Mutating an antibody Fv against an ABC transporter ATPase

The target was an ABC transporter ATPase from Bacteroidota: MFPTLTGNGRIWIYVANRPLTETESLTIQERLSVFCENWAAHGNQLTAEFVIFHNQLLVLGVDEEVEAASGCSIDQTSAIFRQIDKEMNLDLFNRMNLAFLDEDKVRLVQLPEITQAFRVGIIHPQSTFLDNTIGVLSDLRIRWQVPFEKSWAFKRVKSLESS

The starting Fv and first reference, numbered sequentially along each chain, was: VH: EVQLQESGAELMKPGASVKISCKATGYTLTDDDMEWIKQRPGHSLEWIGEIYPDIGLGYYNEKVKGKVTFTADASSNTAYMQLSSLTSEDSAVYYCARDDDDSDYWGQGTTLTVSS VL: DIELTQSPATLSVTPGDSVSLSCRASQSVDNFLHWYQQKSHESPRLLIKYASKSVSGIPSRFSGSGSGTDFTLSINSVETEDFGVYFCQQDFKLPYTFGGGTKLDIK

Predicted starting complex, target first:
């Protein structure tokens, strides 16, 4: 993912509350492609890429080797994703939506329901957890997909004393 | 021994805002979730939501989106619930409660009265 | 939202009687059903967790049974300190919800 960016590139990951329709995917890809072409800081073009992963994860990356993103340019990333979120009702800014990868499909579990999902067997210790809290491309390449039992989220599963 | 101590009763006017505190003793606030529950007179209990103090996130019942905000202060070991744009429907007892594997711990309740 | 329907609304008994309180969910909550007791002017107190798991410090006369949609709280030989309101609560699906309560009164 992002073969033209360096490993110290900065990333943002947003997860939609549902799979995108074909029209939504095309619209988002077009808007973010234009955003990346015009995205600048301190008067200089930023080197950025955008990808939709499994039709549900929106991932934006920027290479900061030549030009670092500014506070103003970072605010622009929030603005475009908030506009998309408002138009399509994707709940992109809900950090409680935890993403798991079940084969090639994204399964969401809201953090308050993590124990329930675990106990009924929707997720299990070896389930693939997508750690969407990462912010650097090198981390995305090596620790984005981890076993649930090794993730930060696993410690929030309440005691397994009951059946 | 775990205890949750809530702030005292509040008498408020419609349209105001109020902040209810829940001070934890006997454990570190950031080690566990905290729930907030509402009980109007003569009604059952209503789940407002929960805060995850270690990551500063709150999950809110859809019914209270835009009215309620959860915060926590690790240095004082205290959680807070702020209610805005108060109406008479907000008159209730408000509880904080610790979600624990073996048992529950509840605050003593904060009575909020909203009257014109 | 999952609706929890408790019955009866009020139950009048003499100390020493054995009673059963019912809670029915509008859809399955698996065993994610918990029972609370609330006495007048007090905070709720957890009695039974996960339908039937006993809670530390709760007298053994309290027991729970059921799964899915139909749940029962049983009190074997009611004592005078047991009078109050009993609530069931589910935390299987958001938003978490409580039943309307059963008031246990002295006859």
């Amino acid at each position: 993912m992002f073969p033209t960016l360096t490993g110290n590139g900065r990333i943002w990951i947003y997860v939609a509350n549902r799979p995108l329709t074909e029209t939504e995917s095309l619209t988002i890809q077009e808007r973010l492609s234009v955003f990346c072409e015009n995205w600048a800081a301190h008067g200089n073009q930023l080197t950025a890429e955008f990808v939709i992963f499994h039709n549900q994860l929106l991932v934006l990356g920027v290479d900061e080797e030549v030009e670092a993103a500014s506070g103003c340019s970072i605010d622009q990333t929030s603005a475009i994703f908030r506009q998309i979120d408002k138009e399509m009702n994707l709940d992109l800014f809900n950090r409680m939506n935890l993403a798991f990868l079940d084969e090639d499909k994204v399964r969401l579990v809201q953090l308050p329901e993590i124990t329930q999902a675990f106990r009924v067997g929707i997720i299990h210790p070896q389930s693939t957890f997508l750690d969407n809290t990462i912010g650097v491309l090198s981390d995305l390449r090596i620790r984005w997909q981890v076993p649930f039992e090794k993730s930060w989220a696993f410690k929030r599963v309440k005691s397994l004393e009951s059946s | 021994e775990v205890q949750l101590q809530e702030s005292g009763a509040e008498l408020m006017k419609p349209g105001a805002s109020v902040k209810i505190s829940c001070k934890a003793t006997g454990y570190t606030l950031t080690d566990d979730d905290m729930e907030w529950i509402k009980q109007r007179p003569g009604h059952s209990l209503e789940w407002i939501g929960e805060i995850y103090p270690d990551i500063g996130l709150g999950y809110y019942n859809e019914k209270v989106k835009g009215k309620v905000t959860f915060t926590a202060d690790a240095s004082s070991n205290t959680a807070y619930m702020q209610l805005s744009s108060l109406t008479s429907e907000d008159s209730a007892v408000y509880y904080c409660a610790r979600d624990d594997d073996d048992s529950d711990y509840w605050g003593q309740g904060t009575t909020l009265t909203v009257s014109s | 939202d999952i609706e929890l329907t408790q019955s009866p609304a009020t139950l009048s008994v003499t100390p020493g009687d054995s009673v059963s309180l019912s809670c029915r969910a509008s859809q399955s909550v698996d065993n994610f059903l918990h029972w609370y007791q609330q006495k007048s002017h007090e905070s709720p107190r957890l009695l039974i967790k996960y339908a039937s798991k006993s809670v530390s410090g709760i007298p053994s006369r309290f027991s729970g049974s059921g799964s899915g949609t139909d749940f029962t709280l049983s009190i074997n030989s009611v004592e005078t300190e047991d009078f109050g309101v009993y609530f069931c609560q589910q935390d299987f699906k958001l938003p978490y919800t409580f039943g309307g309560g059963t008031k246990l009164d002295i006859k």

All structures and binding changes described here were predicted by computation, not observed experimentally.

1. The first mutation was heavy-chain Ile55Leu, in CDR-H2, where isoleucine only grazed target Leu111 and Arg156. The variant scored above the reference and replaced it. Leucine packed against target Trp152 and Arg156, and light-chain Lys53 gained contact with target Glu161. Branching farther from the backbone probably let the hydrophobic side chain fit better against the tryptophan.

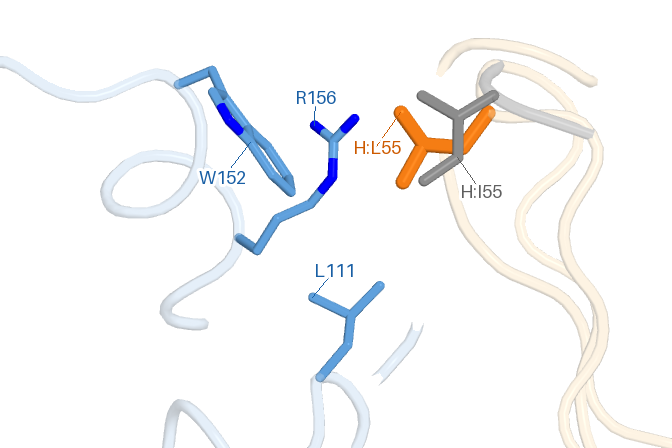
Heavy-chain Ile55Leu is shown with the old side chain gray, the new one orange, and target Leu111, Trp152 and Arg156 blue. Throughout, dashed lines are the polar contacts of just the one model drawn; the discussion ignores those that don't recur across predictions.

2. Heavy-chain Asp104Ser changed a CDR-H3 residue with no persistent target contact. Predicted binding was essentially unchanged, and the reference stood. Serine made no lasting contact either, suggesting that this charge mattered little to the interface.

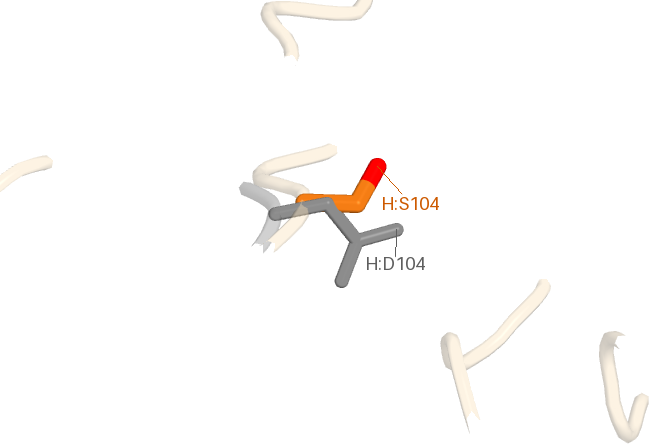
Heavy-chain Asp104Ser is shown, with no target residue close enough to draw.

3. This trial combined light-chain Asn31Lys, Phe32Tyr and Phe92Asn. Asn31 had hydrogen-bonded to target Arg119, while Phe32 lay against target Thr115, Gln116 and Arg119, and Phe92 against target Gln116 and Val120. Predicted binding was stronger, and all three mutations were kept. Tyr32 packed against target Arg119, whereas Lys31 and Asn92 made only glancing contacts. New backbone hydrogen bonds joined light-chain Asp91 to target Arg119 and heavy-chain Leu55 to target Arg95, although light-chain Leu94 lost one to target Glu113. Heavy-chain Asp33 switched its salt bridge from target Lys158 to Arg156. The gain may have reflected this wider rearrangement and could not be assigned to one mutation.

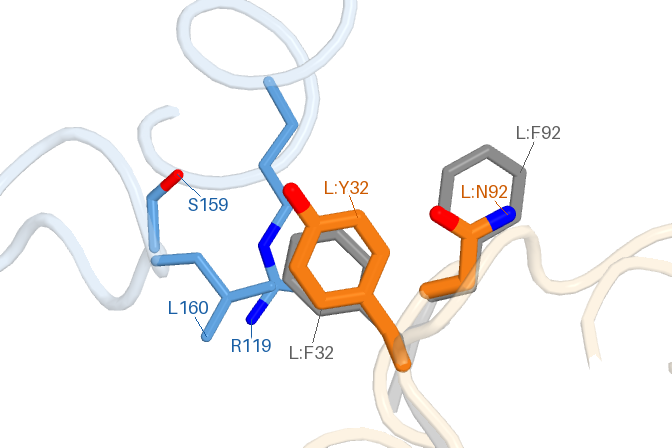
Light-chain Phe32Tyr and Phe92Asn appear with target Arg119, Ser159 and Leu160, the old binder superimposed on the new pose.

4. Light-chain Leu94Lys replaced a CDR-L3 leucine that rested against target Pro112. The variant scored above the reference and was carried forward. Lysine preserved that packing and hydrogen-bonded to the proline's backbone, while heavy-chain Thr30 gained a backbone hydrogen bond to target Lys155. Lysine probably suited the site because its hydrocarbon stem could cover the ring while its amino group reached the carbonyl.

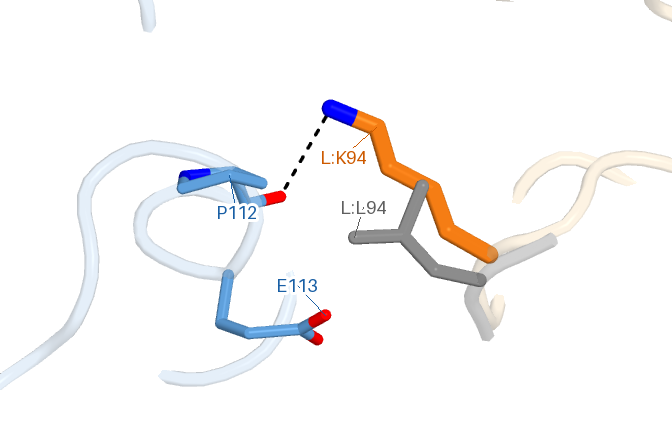
Light-chain Leu94Lys is shown beside target Pro112 and Glu113.

5. Heavy-chain Tyr59Phe and Asp99Asn accompanied light-chain Tyr32Ile. Tyr59 had contacted target Met96 and Pro112, Asp99 had a backbone hydrogen bond to target Lys158, and Tyr32 lay against target Arg119. The combination scored far below the reference and was dropped. Phe59 and Ile32 retained the packing, with Ile32 also reaching target Leu160, but Asn99 disengaged. Heavy-chain Asp32 also lost its salt bridge to target Lys158. A looser hold on that lysine may have contributed, though the mutations' separate effects were unresolved.

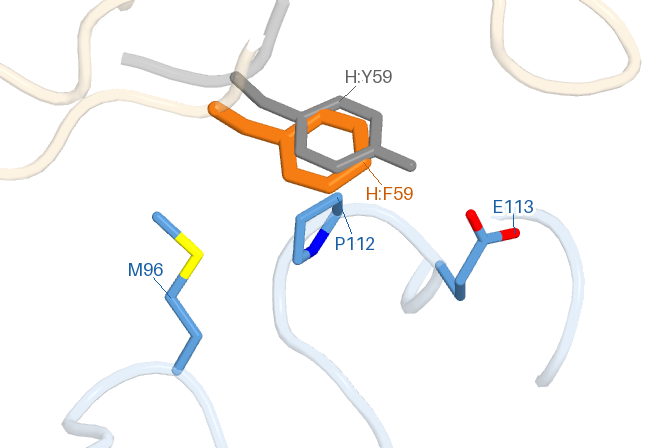
Heavy-chain Tyr59Phe is shown with target Met96, Pro112 and Glu113.

6. Light-chain Ser54Leu altered a CDR-L2 residue that did not engage the target. The variant scored about level with the reference and was not adopted. Leucine likewise found no partner. Heavy-chain Asp99 lost its backbone hydrogen bond to target Lys158, suggesting that this bond alone counted for little.

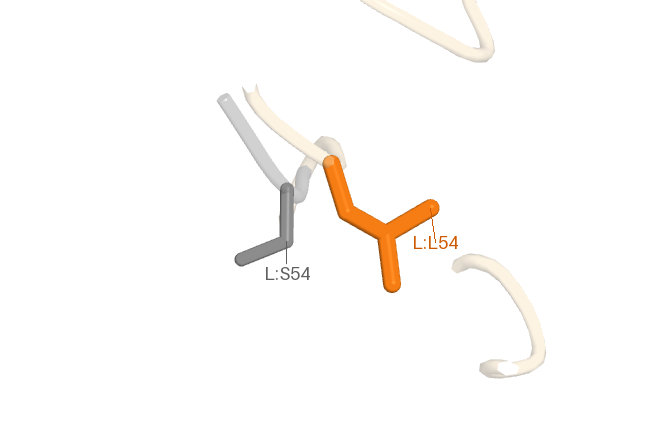
Light-chain Ser54Leu is shown, with no target residue within drawing range.

7. Light-chain Asp91Leu, Lys93Gly and Lys94Leu all fell in CDR-L3. Asp91 had held target Arg119 through a salt bridge and a backbone hydrogen bond, Lys93 had brushed target Gln116, and Lys94 had bonded to target Pro112. Predicted binding was much weaker, so the reference remained. Leu91 kept only the backbone bond, Gly93 had no steady partner, and Leu94 packed against the proline without hydrogen bonding. Reversing trial 4 probably explained part of the decline, and the missing salt bridge or glycine's flexibility may have added to it.

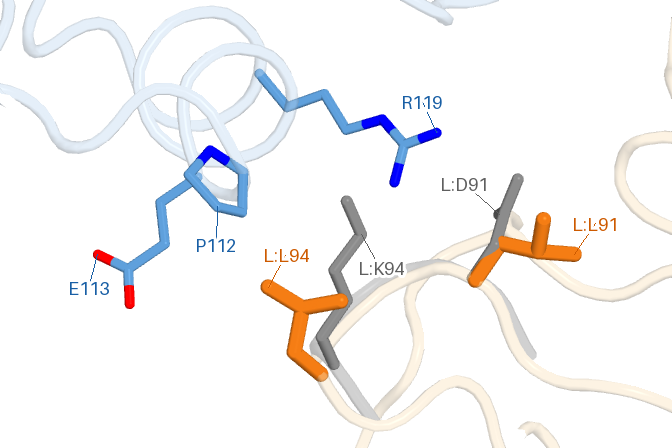
Light-chain Lys94Leu and Asp91Leu appear with target Pro112, Glu113 and Arg119.

8. Heavy-chain Asp33Trp replaced a CDR-H1 aspartate that packed against target Arg156 and formed a salt bridge with it. The variant scored far below the reference and was discarded. No reliable binding arrangement emerged, so the new contacts were unknown. Tryptophan removed the negative charge and may also have been too bulky.

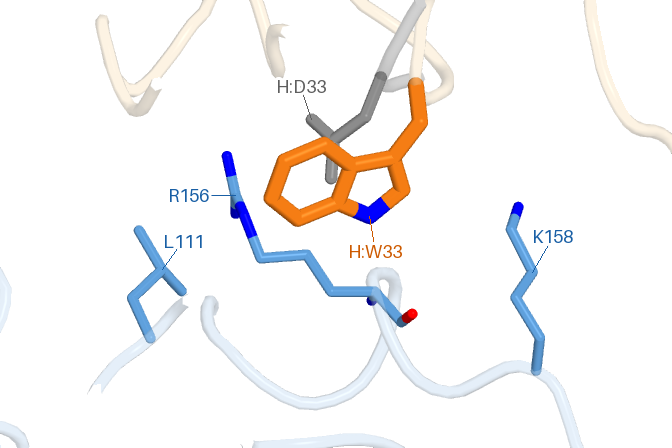
Heavy-chain Asp33Trp is overlaid on the earlier design's pose, with target Leu111, Arg156 and Lys158.

9. Heavy-chain Asp32Tyr and Tyr52Val were combined with light-chain Asp91Glu. The aspartates had formed salt bridges to target Lys158 and Arg119, respectively, while Tyr52 covered target Met96, Leu111 and Pro112. Predicted binding was far weaker, and none was kept. Glu91 preserved the bonds to the arginine, but the new Tyr32 lost the lysine, which paired with heavy-chain Glu35 instead. Val52 touched target Arg156 rather than the hydrophobic patch. The replacement salt bridge apparently could not offset the combined losses.

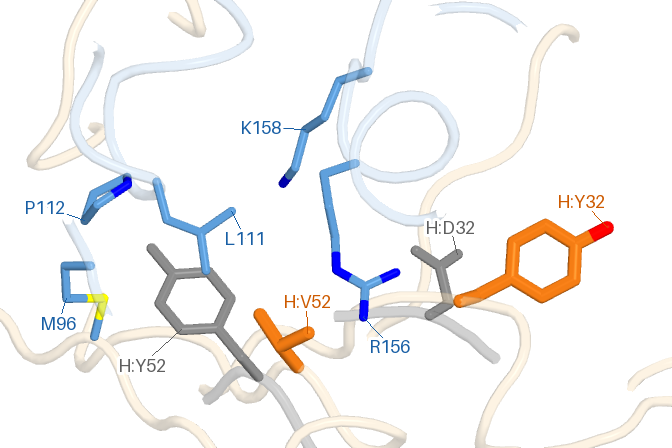
Heavy-chain Tyr52Val and Asp32Tyr appear with target Met96, Leu111, Pro112, Arg156 and Lys158.

10. Heavy-chain Tyr52Arg changed only the CDR-H2 tyrosine covering target Met96, Leu111 and Pro112. It scored far below the reference, which was retained. The variant could not be placed on the target with confidence. A flexible, charged side chain was probably a poor substitute for a ring on this nonpolar surface, especially near the positive target Arg156.

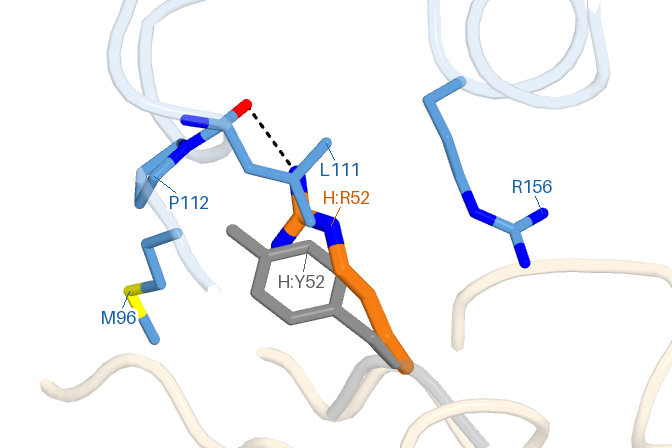
Heavy-chain Tyr52Arg is shown with target Met96, Leu111, Pro112 and Arg156.

11. Light-chain Lys94Ile replaced the lysine that lay against target Pro112 and hydrogen-bonded to its backbone. Predicted binding was weaker, and lysine stayed. Isoleucine contacted target Pro112 and Glu113, but its side chain, like leucine's, could not donate a hydrogen bond, a likely reason both fared worse than lysine. Farther away, the salt bridge to target Lys158 passed from heavy-chain Asp32 to Glu35.

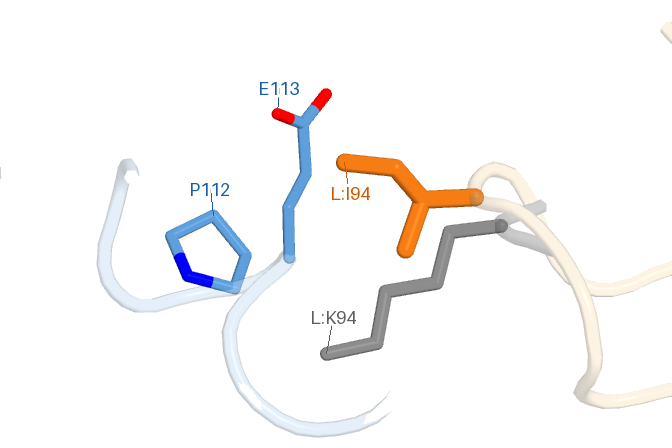
Light-chain Lys94Ile is shown beside target Pro112 and Glu113.

12. Heavy-chain Asp33Gln joined light-chain Tyr32Asp and Asp91Glu. Asp33 had paired with target Arg156, while Tyr32 and Asp91 both engaged target Arg119. The variant scored far below the reference and was set aside. In a shifted pose, Gln33 hydrogen-bonded to target Arg156, the new Asp32 formed a salt bridge to target Arg119, and Glu91 merely skimmed target Lys158. Losing the charge at heavy-chain position 33 may have mattered, as in trial 8, but this trial did not isolate it.

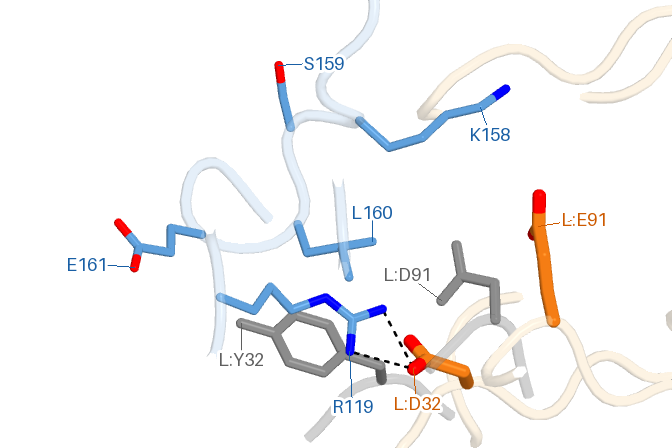
Light-chain Tyr32Asp and Asp91Glu appear with target Arg119 and Lys158 through Glu161.

13. Heavy-chain Tyr52Leu and Leu55Pro accompanied light-chain Tyr32Phe. Tyr52 had covered the hydrophobic patch, Leu55 had contacted target Trp152 and made a backbone hydrogen bond to target Arg95, and Tyr32 had touched target Arg119. Predicted binding was much weaker, leaving the reference in place. The antibody shifted: Leu52 left the patch for target Arg156, Pro55 met target Thr133 and Trp152 but lacked the hydrogen bond, and Phe32 added contacts with target Lys158 through Leu160. Heavy-chain Asp32 and Asp54 lost salt bridges to target Lys158 and Arg156, respectively. These losses presumably outweighed the new contacts.

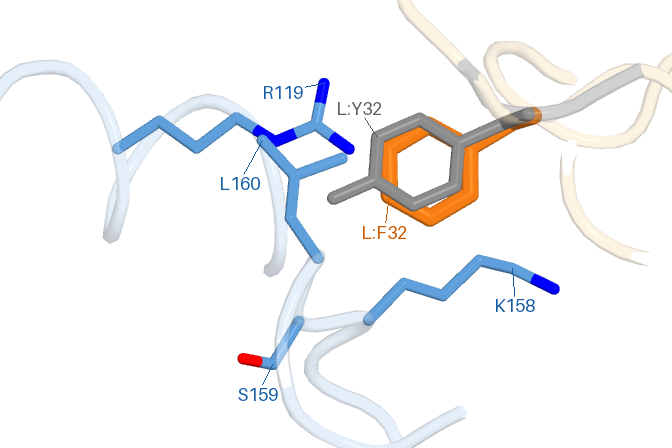
Light-chain Tyr32Phe appears with target Arg119 and Lys158 through Leu160, the old binder superimposed on the new pose.

14. Heavy-chain Asp31Phe and Gly58Arg were combined with light-chain Asp91Arg. The first two positions had lightly touched target Lys155 and Met96, respectively, while Asp91 paired with target Arg119. The variant scored far below the reference and was rejected. Its pose was too uncertain to assign contacts. Repulsion between Arg91 and target Arg119 was plausible, although either heavy-chain mutation could also have contributed.

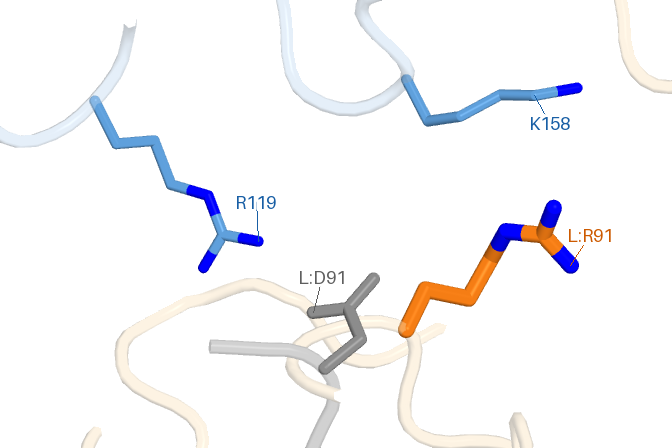
Light-chain Asp91Arg is shown with target Arg119 and Lys158.

The best design came from trial 4 and scored far above the start, with a confidently predicted interface. It carried heavy-chain Ile55Leu and light-chain Asn31Lys, Phe32Tyr, Phe92Asn and Leu94Lys.

Its sequence was: VH: EVQLQESGAELMKPGASVKISCKATGYTLTDDDMEWIKQRPGHSLEWIGEIYPDLGLGYYNEKVKGKVTFTADASSNTAYMQLSSLTSEDSAVYYCARDDDDSDYWGQGTTLTVSS VL: DIELTQSPATLSVTPGDSVSLSCRASQSVDKYLHWYQQKSHESPRLLIKYASKSVSGIPSRFSGSGSGTDFTLSINSVETEDFGVYFCQQDNKKPYTFGGGTKLDIK

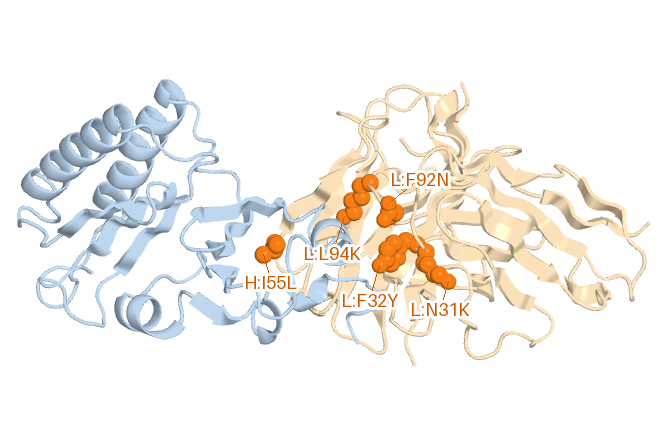
The final complex is shown with the target pale blue, the antibody pale orange, and side chains differing from the start as orange spheres.

The predictions favored acidic side chains facing the target's basic residues: heavy-chain Asp32 at target Lys158, heavy-chain Asp33 and Asp54 at target Arg156, and light-chain Asp91, beside Tyr32, at target Arg119. They also favored aromatic cover for the target's Met96, Leu111 and Pro112 patch, supplied by heavy-chain Tyr52 with support from Leu57 and Tyr59. Leucine was preferred at heavy-chain position 55, against target Trp152, and lysine at light-chain position 94, where it bonded to the backbone of target Pro112.

The clearest choices to avoid were tryptophan at heavy-chain position 33, arginine at heavy-chain position 52, and leucine or isoleucine at light-chain position 94. Every variant lacking light-chain Asp91 also had much weaker predicted binding, although that residue was never mutated alone.